An exposed β-sheet poses a double chemical problem: its edges offer backbone groups that need hydrogen-bond partners, while its faces mix greasy side chains with polar ones that are costly to bury. The target here, a DUF4336 domain-containing protein from Pseudomonadota, presented such a site. All structures and binding effects described below were computed, and however reasonable they seem, none was measured.

Target sequence: MGASLYDPINVYKCQGPDIGVVDGPFEYLTIAGVKLPLPFTTRMTVVRLSNDDLFVHSPIKFAATLAEELRNLGRIRHLVSPNQFHYAHIGEWSKVFPEAITWASPRVRQRALARHADVTFTRDLEIKPPEAWRQDIDQMLFPGGYFKEFIFFH

The starting design was a 65-residue minibinder with two helices and two strands: MTKKELKEARKEVKKWVKSVRKKHAKNPENQRFIQEKYPSGETFVIKAKGLTDDEIADKILEILL

In silico complex, binder last:
């Protein structure tokens, strides 16, 4: 299976100074309560900012062992949805880290509401990086798509 | 996307790539681009070291499309 190539899951995998990825479990599409037999892989990116806050891009399913590992890296401060589709797990993380800021891309609030997701987005991503990470990360909203996707630079 | 729209998007992406790499030229070894792959929703870290601005722009578009 393609997903087995990403083992172990829930483990920080360094991609350079202050940046890494975490592979998550397989997930399945559910339609009307029925789980389809079409698994997809999950992955998030974690950046440690210069002030030791963590920028968590596309959070995967919450796991307590993963949360503890991230606490050893820095303060979980920014939970970021880079497009309208990535909202499912941000609520889980924000409940455990209520002081974390949840950052919405365009249309993700409406999509999350339509899907009855238990998530609250407290801030909105804008074209320019916010003061919270502009020293460490730049960003761009992809110019040509139907899908509003933010691309980040570290 | 039309071929014209794709060409314009690539030009804007390349312009942005060039801009951010120049702004952060002091740390060229550690430059990374972060994006999500459609349709899977996986994120990818693209390491800029050893790649031209064109190659990075192509990778960004390949992952998005």
């Amino acid at each position: 299976m393609g997903a087995s190539l990403y083992d172990p899951i829930n483990v920080y995998k360094c991609q350079g100074p202050d940046i890494g990825v975490v592979d998550g479990p397989f997930e399945y599409l559910t339609i009307a309560g029925v789980k389809l037999p079409l698994p997809f892989t999950t992955r998030m990116t974690v950046v440690r900012l210069s002030n030791d806050d963590l920028f968590v891009h596309s959070p995967i399913k919450f796991a307590a062992t993963l949360a503890e590992e991230l606490r050893n890296l820095g303060r979980i401060r920014h939970l970021v949805s880079p497009n309208q589709f990535h909202y499912a797990h941000i609520g889980e993380w924000s409940k455990v880290f209520p002081e974390a800021i949840t950052w919405a891309s365009p249309r993700v609030r409406q999509r999350a509401l339509a899907r009855h997701a238990d998530v609250t987005f407290t801030r909105d991503l804008e074209i320019k990086p916010p003061e919270a990470w502009r020293q460490d990360i730049d960003q761009m909203l992809f110019p040509g798509g139907y899908f509003k996707e933010f691309i980040f630079f570290h | 996307m039309t071929k014209k729209e794709l060409k314009e998007a690539r030009k804007e992406v390349k312009k942005w790539v060039k801009s951010v790499r120049k702004k952060h030229a002091k740390n060229p070894e550690n430059q990374r681009f972060i994006q999500e792959k459609y349709p899977s929703g996986e994120t990818f870290v693209i390491k800029a070291k050893g790649l031209t601005d064109d190659e990075i722009a192509d990778k960004i578009l390949e992952i998005l499309l």

Each mutant was made from the best design up to that point, the current lead, and compared with it.

## Ser40 to Asp

Changing binder Ser40 to Asp was predicted to be neutral. Both side chains only grazed target Phe40 and Thr41 from a loop, so the new carboxylate apparently had little to engage. The starting design remained the lead.

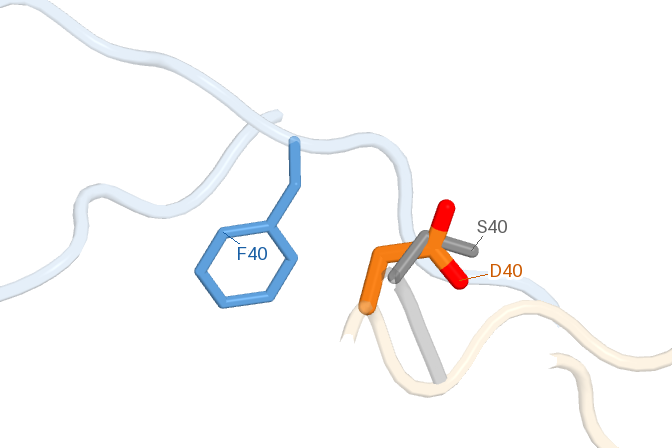
Ser40 to Asp near target Phe40, with the old side chain in gray, the new one in orange and the target in blue. Dashes in these pictures mark polar contacts in a single prediction; only those that persist from model to model count as bonds in the text.

## Pro39 to Lys

The Pro39 to Lys mutant ranked better and became the current lead. The loop proline had made no lasting target contact, whereas lysine lay against target Phe85, whose ring suits its methylene chain. Binder Gly41 and Thr43 also gained backbone hydrogen bonds to the main chain of target Arg43, although binder Glu36 lost a backbone bond with target Glu149. Removing proline's constraint may have let the loop settle against the sheet.

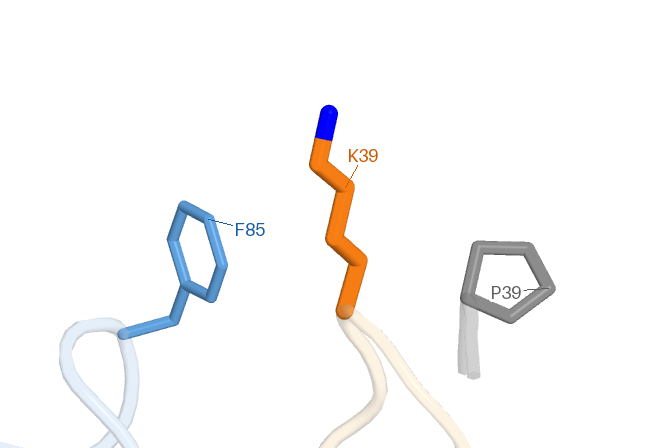
Pro39 to Lys beside target Phe85.

## Ala9 to Ser

Ala9 to Ser, in the binder's first helix, scored level with the current lead and was not kept. Serine preserved the contact with target Phe142 and added a hydrogen bond to the backbone of target Pro143. Meanwhile, binder Trp16 lost its bond to the backbone of target Gln139, perhaps cancelling the gain.

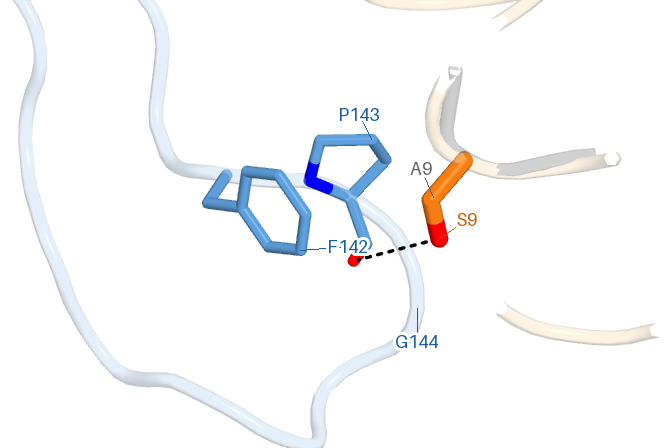
Ala9 to Ser with target Phe142, Pro143 and Gly144.

## Trp16 to Tyr

Mutating binder Trp16 to Tyr was predicted to diminish binding. From the first helix, tryptophan had covered target Gln139, Met140, Ile151 and Phe153. Tyrosine still touched Gln139 and Met140 and hydrogen-bonded to the Gln139 backbone, but no longer reached Ile151 or Phe153. A single ring was probably too small for this hydrophobic patch, and tryptophan stayed.

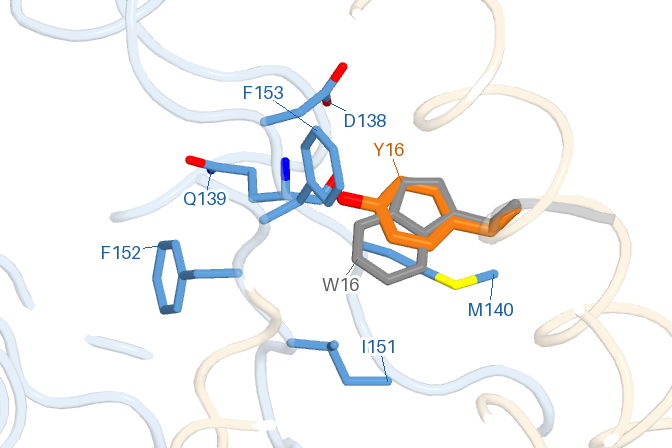
Trp16 to Tyr among target Gln139, Met140, Ile151 and Phe153.

## Val20 to Ile

One helical turn further along the binder, Val20 to Ile ranked worse and was dropped. Either residue rested on target Asp138 and Phe153. Nearby, however, binder Trp16 and His24 lost their hydrogen bonds to target Gln139 and Asp138, respectively. The extra carbon may have nudged the helix without finding a new partner.

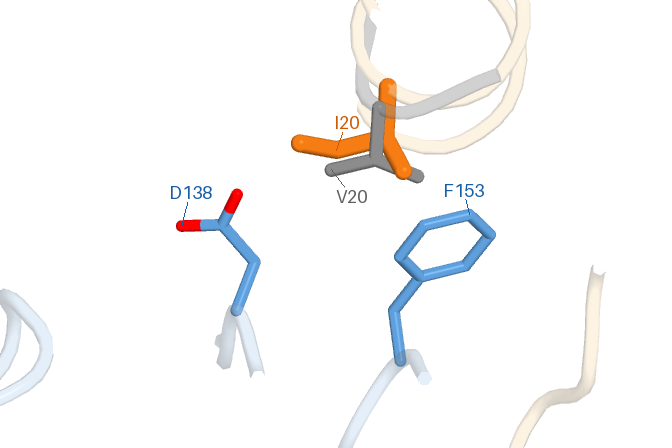
Val20 to Ile against target Asp138 and Phe153.

## Thr43 to Ser

Thr43 to Ser, in the binder's second strand, was predicted to boost binding and was carried forward. Serine kept threonine's backbone pairing with target Arg43 and its hydrogen bond to target Thr45. It also touched target Met44 and hydrogen-bonded to target His57, against which threonine had merely rested. Losing the methyl group plausibly gave the hydroxyl room to approach the imidazole. Binder Trp16 and His24 lost their hydrogen bonds here too, so those losses alone did not decide a ranking.

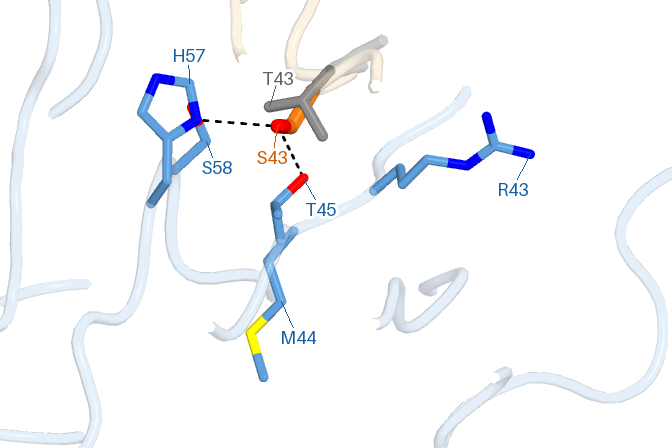
Thr43 to Ser with target Arg43, Met44, Thr45 and His57.

## Asp53 to Asn

The Asp53 to Asn mutant scored above the current lead and replaced it. This position in the binder's second helix had no persistent target contact before or after the negative charge was removed. Binder Glu36 regained its backbone hydrogen bond with target Glu149, but the contacts offered no direct explanation for the improvement.

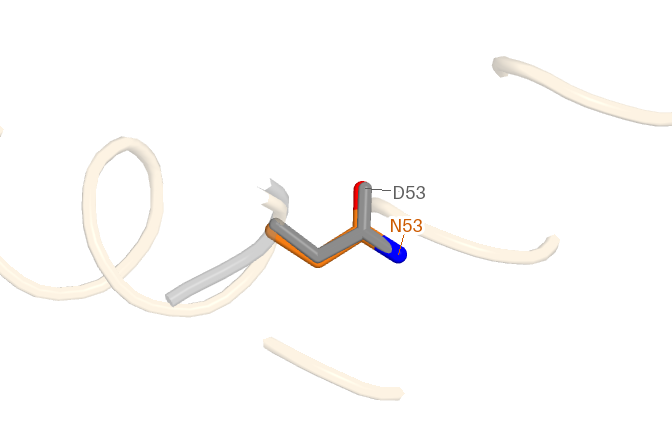
Asp53 to Asn, with no target residue near enough to be drawn.

## Glu12 to Ala

Trimming binder Glu12 to Ala was predicted to be strongly deleterious, and glutamate was retained. Both residues touched target Pro143 from the first helix, and no other contact changed, leaving the size of the effect unexplained. Longer-range electrostatics or stabilization of the binder's own lysine-rich helix might have been involved.

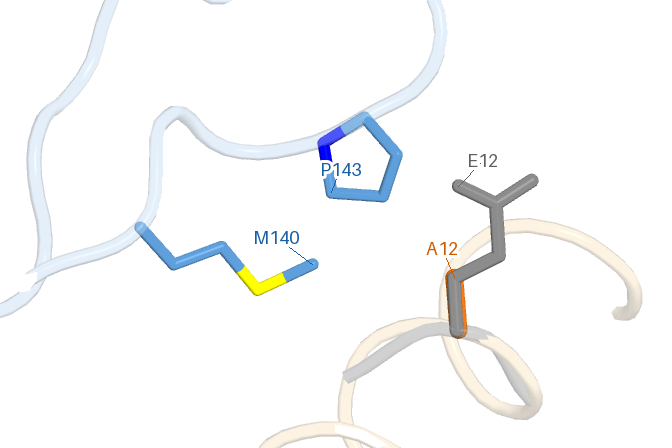
Glu12 to Ala near target Met140 and Pro143.

## Gln35 to Val

Gln35 to Val, in the binder's first strand, scored below the current lead and was set aside. Valine kept the contact with target Ile151, but binder Met1 lost touch with target Tyr146, as did binder Val13 with target Pro143. Although valine generally favors strands, its short, branched shape may have fitted this spot less well than glutamine's longer chain.

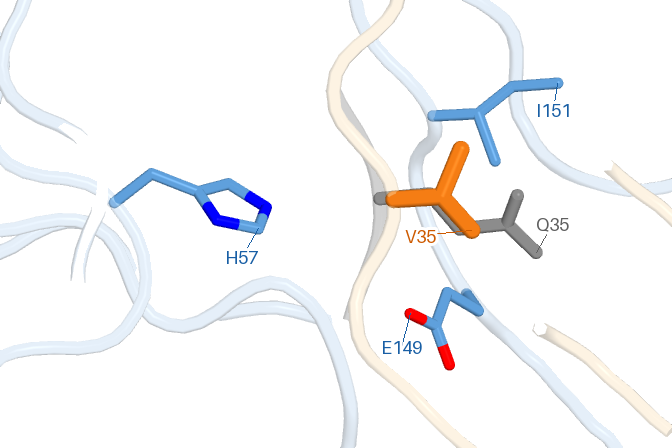
Gln35 to Val with target His57, Glu149 and Ile151.

## Tyr38 to Pro

The binder loop mutation Tyr38 to Pro ranked worse, leaving the lead unchanged. Tyrosine had nestled among target Asn83, Phe85, Phe147 and Glu149 and hydrogen-bonded to target Gln84. Proline retained only the phenylalanine contacts. This partly aromatic, partly polar site seemed better served by a large ring bearing a hydroxyl.

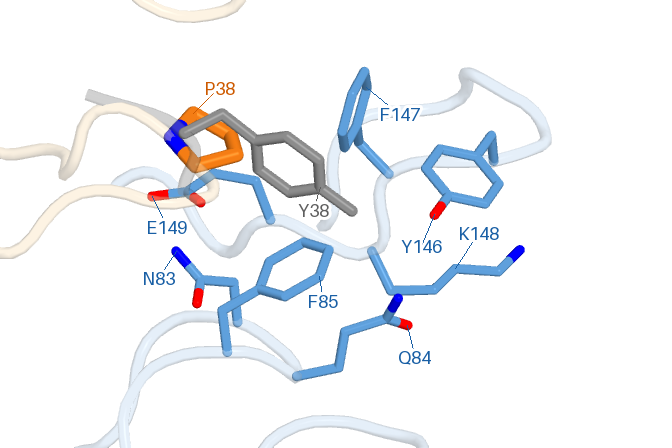
Tyr38 to Pro among target Asn83, Gln84, Phe85, Phe147 and Glu149.

## Leu61 to Met

In the binder's second helix, Leu61 to Met was predicted to diminish binding and was not adopted. Both side chains lay against target Phe142, while binder Glu36 lost its backbone hydrogen bond with target Glu149. Methionine's greater flexibility may have made the same hydrophobic contact more costly to hold.

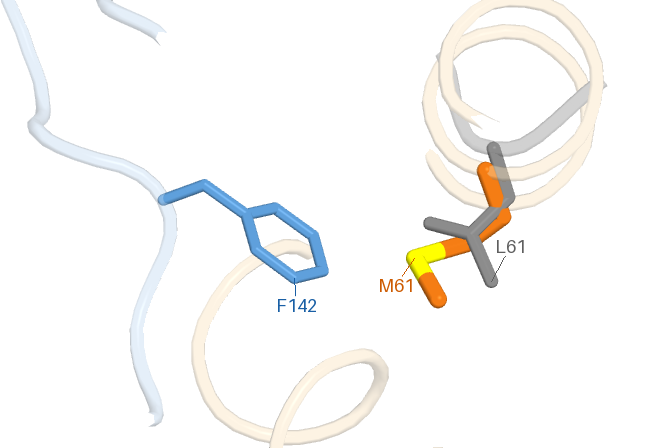
Leu61 to Met beside target Phe142.

## Ala9 to Val

Enlarging binder Ala9 to Val was predicted to be deleterious, so alanine stayed. Contacts with target Phe142 and Pro143 persisted, but binder Met1 and Leu64 parted from target Tyr146 and Phe147, respectively. Since serine had been tolerated, the likely difficulty was branched bulk where the helix approached the target loop closely.

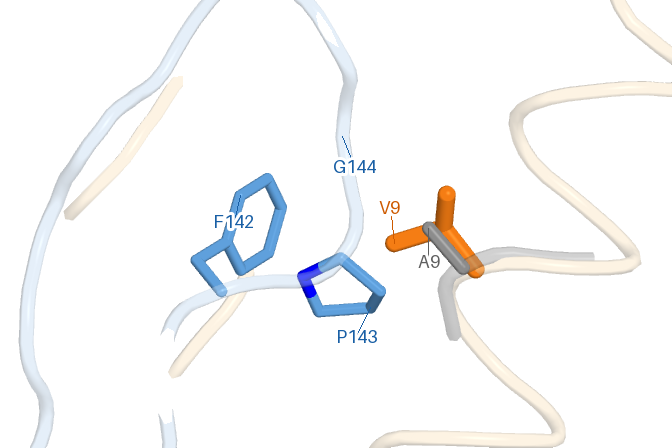
Ala9 to Val with target Phe142, Pro143 and Gly144.

## Trp16 to Phe

The Trp16 to Phe mutant scored far below the current lead and was discarded. In this lead, the binder's tryptophan spanned target Gln139, Met140, Ile151, Phe152 and Phe153. Phenylalanine picked up target Asp138 but gave up Ile151 and Phe152. Tyrosine had also lost Ile151, which suggested that the reach of the indole mattered beyond aromatic character alone.

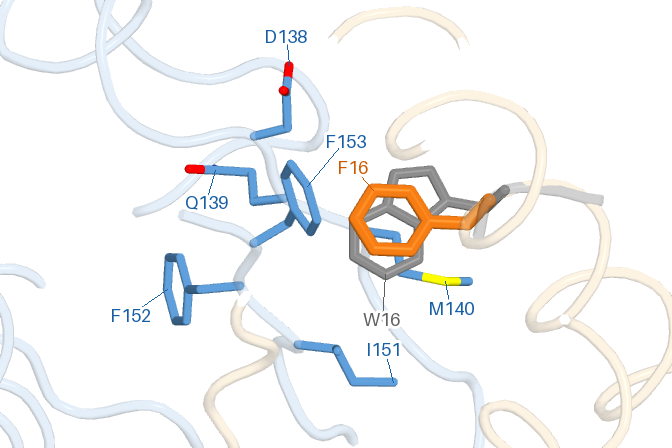
Trp16 to Phe among target Asp138, Gln139, Met140, Ile151, Phe152 and Phe153.

## Gln35 to Ser

Shortening binder Gln35 to Ser gave a mutant that ranked far worse and was not kept. Glutamine had pressed against target Ile151, whereas serine only brushed it and target His57 and Glu149. Valine had preserved that packing and suffered less, so the position appeared to need enough side chain to cover Ile151.

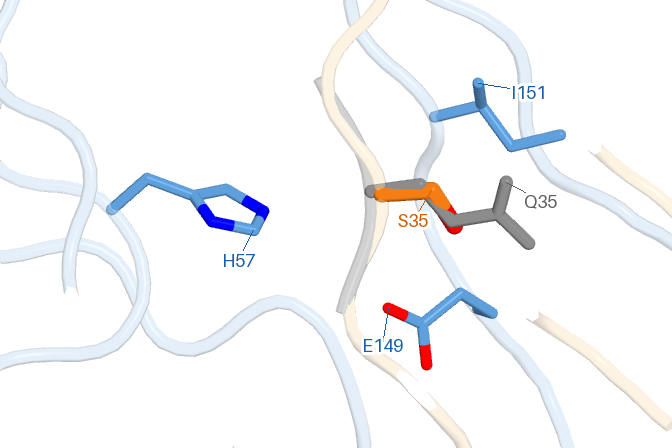
Gln35 to Ser with target His57, Glu149 and Ile151.

## Val45 to Ile

Val45 to Ile, in the binder's second strand, was predicted to be neutral, and the lead kept valine. Isoleucine maintained the contacts with target Ile19 and Thr45 and extended to target Gln15 and Val21. Binder Ile34, however, lost its packing against target Phe152, so the larger residue may simply have traded one contact surface for another.

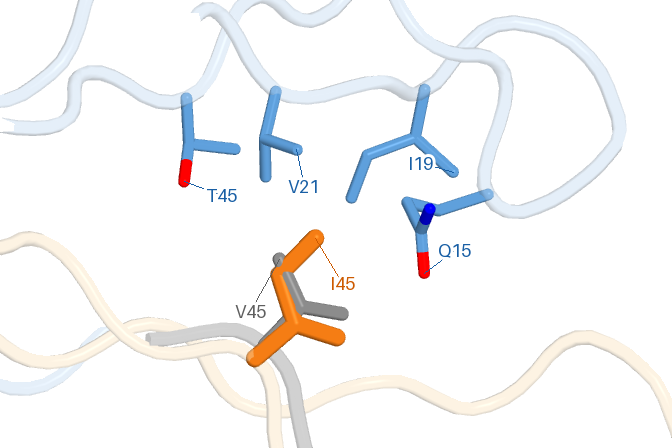
Val45 to Ile with target Gln15, Ile19, Val21 and Thr45.

## Phe33 to Leu

Phe33 to Leu, in the binder's first strand, ranked far worse than the current lead and was rejected. Phenylalanine had rested against target Phe153, between binder residues that paired with the target's backbone. The mutant could not be placed reliably on the target, so its contacts were unknown. The aromatic ring may have helped to seat this strand.

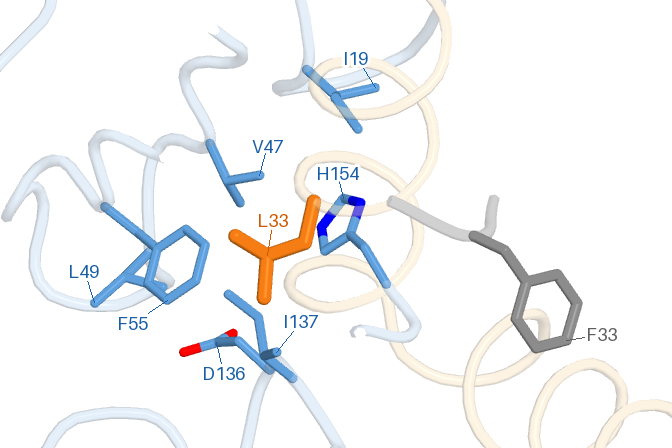
Phe33 to Leu, with the mutant overlaid on the lead's pose, near target Ile19, Val47, Leu49, Phe55, Ile137 and His154.

## What the predictions favored

The best design combined Pro39 to Lys, Thr43 to Ser and Asp53 to Asn. It ranked far better than the start, and its interface was modelled with confidence.

Final sequence: MTKKELKEARKEVKKWVKSVRKKHAKNPENQRFIQEKYKSGESFVIKAKGLTNDEIADKILEILL

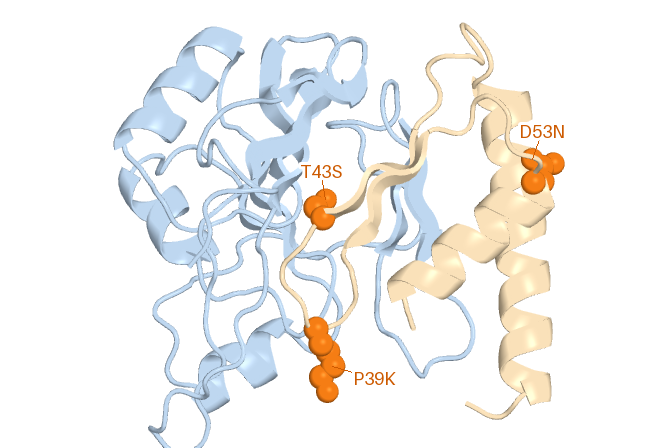
The final complex, with the target in pale blue, the binder in pale orange and the side chains that differ from the start as orange spheres.

The predictions favored a binder that paired with the target's strands and covered the adjoining hydrophobic surface. Binder Arg32 and Ile34 bonded to the backbone of target His154 and Phe152, and binder Gly41 and Ser43 to that of target Arg43. Binder Glu36 supplied hydrogen bonds to target Ser58 and His86, though it was never varied.

Around this framework, the predictions preferred large aromatics at three binder positions: Trp16 across target Met140, Ile151 and Phe153, Phe33 against target Phe153, and Tyr38 by target Phe85 and Phe147. They also favored a long Gln35 over target Ile151, a small hydroxyl-bearing Ser43 beside target Thr45 and His57, Lys39 against target Phe85, and Leu61 on target Phe142. Binder Glu12 and Asn53 were preferred for reasons the contacts did not reveal.

The changes to avoid in the binder, by these predictions, were shrinking or removing the aromatics, shortening Glu12 or Gln35, exchanging Leu61 for methionine, and adding hydrophobic bulk at Ala9 or Val20. Serine at binder position 9, aspartate at 40 and isoleucine at 45 were tolerated without a predicted gain.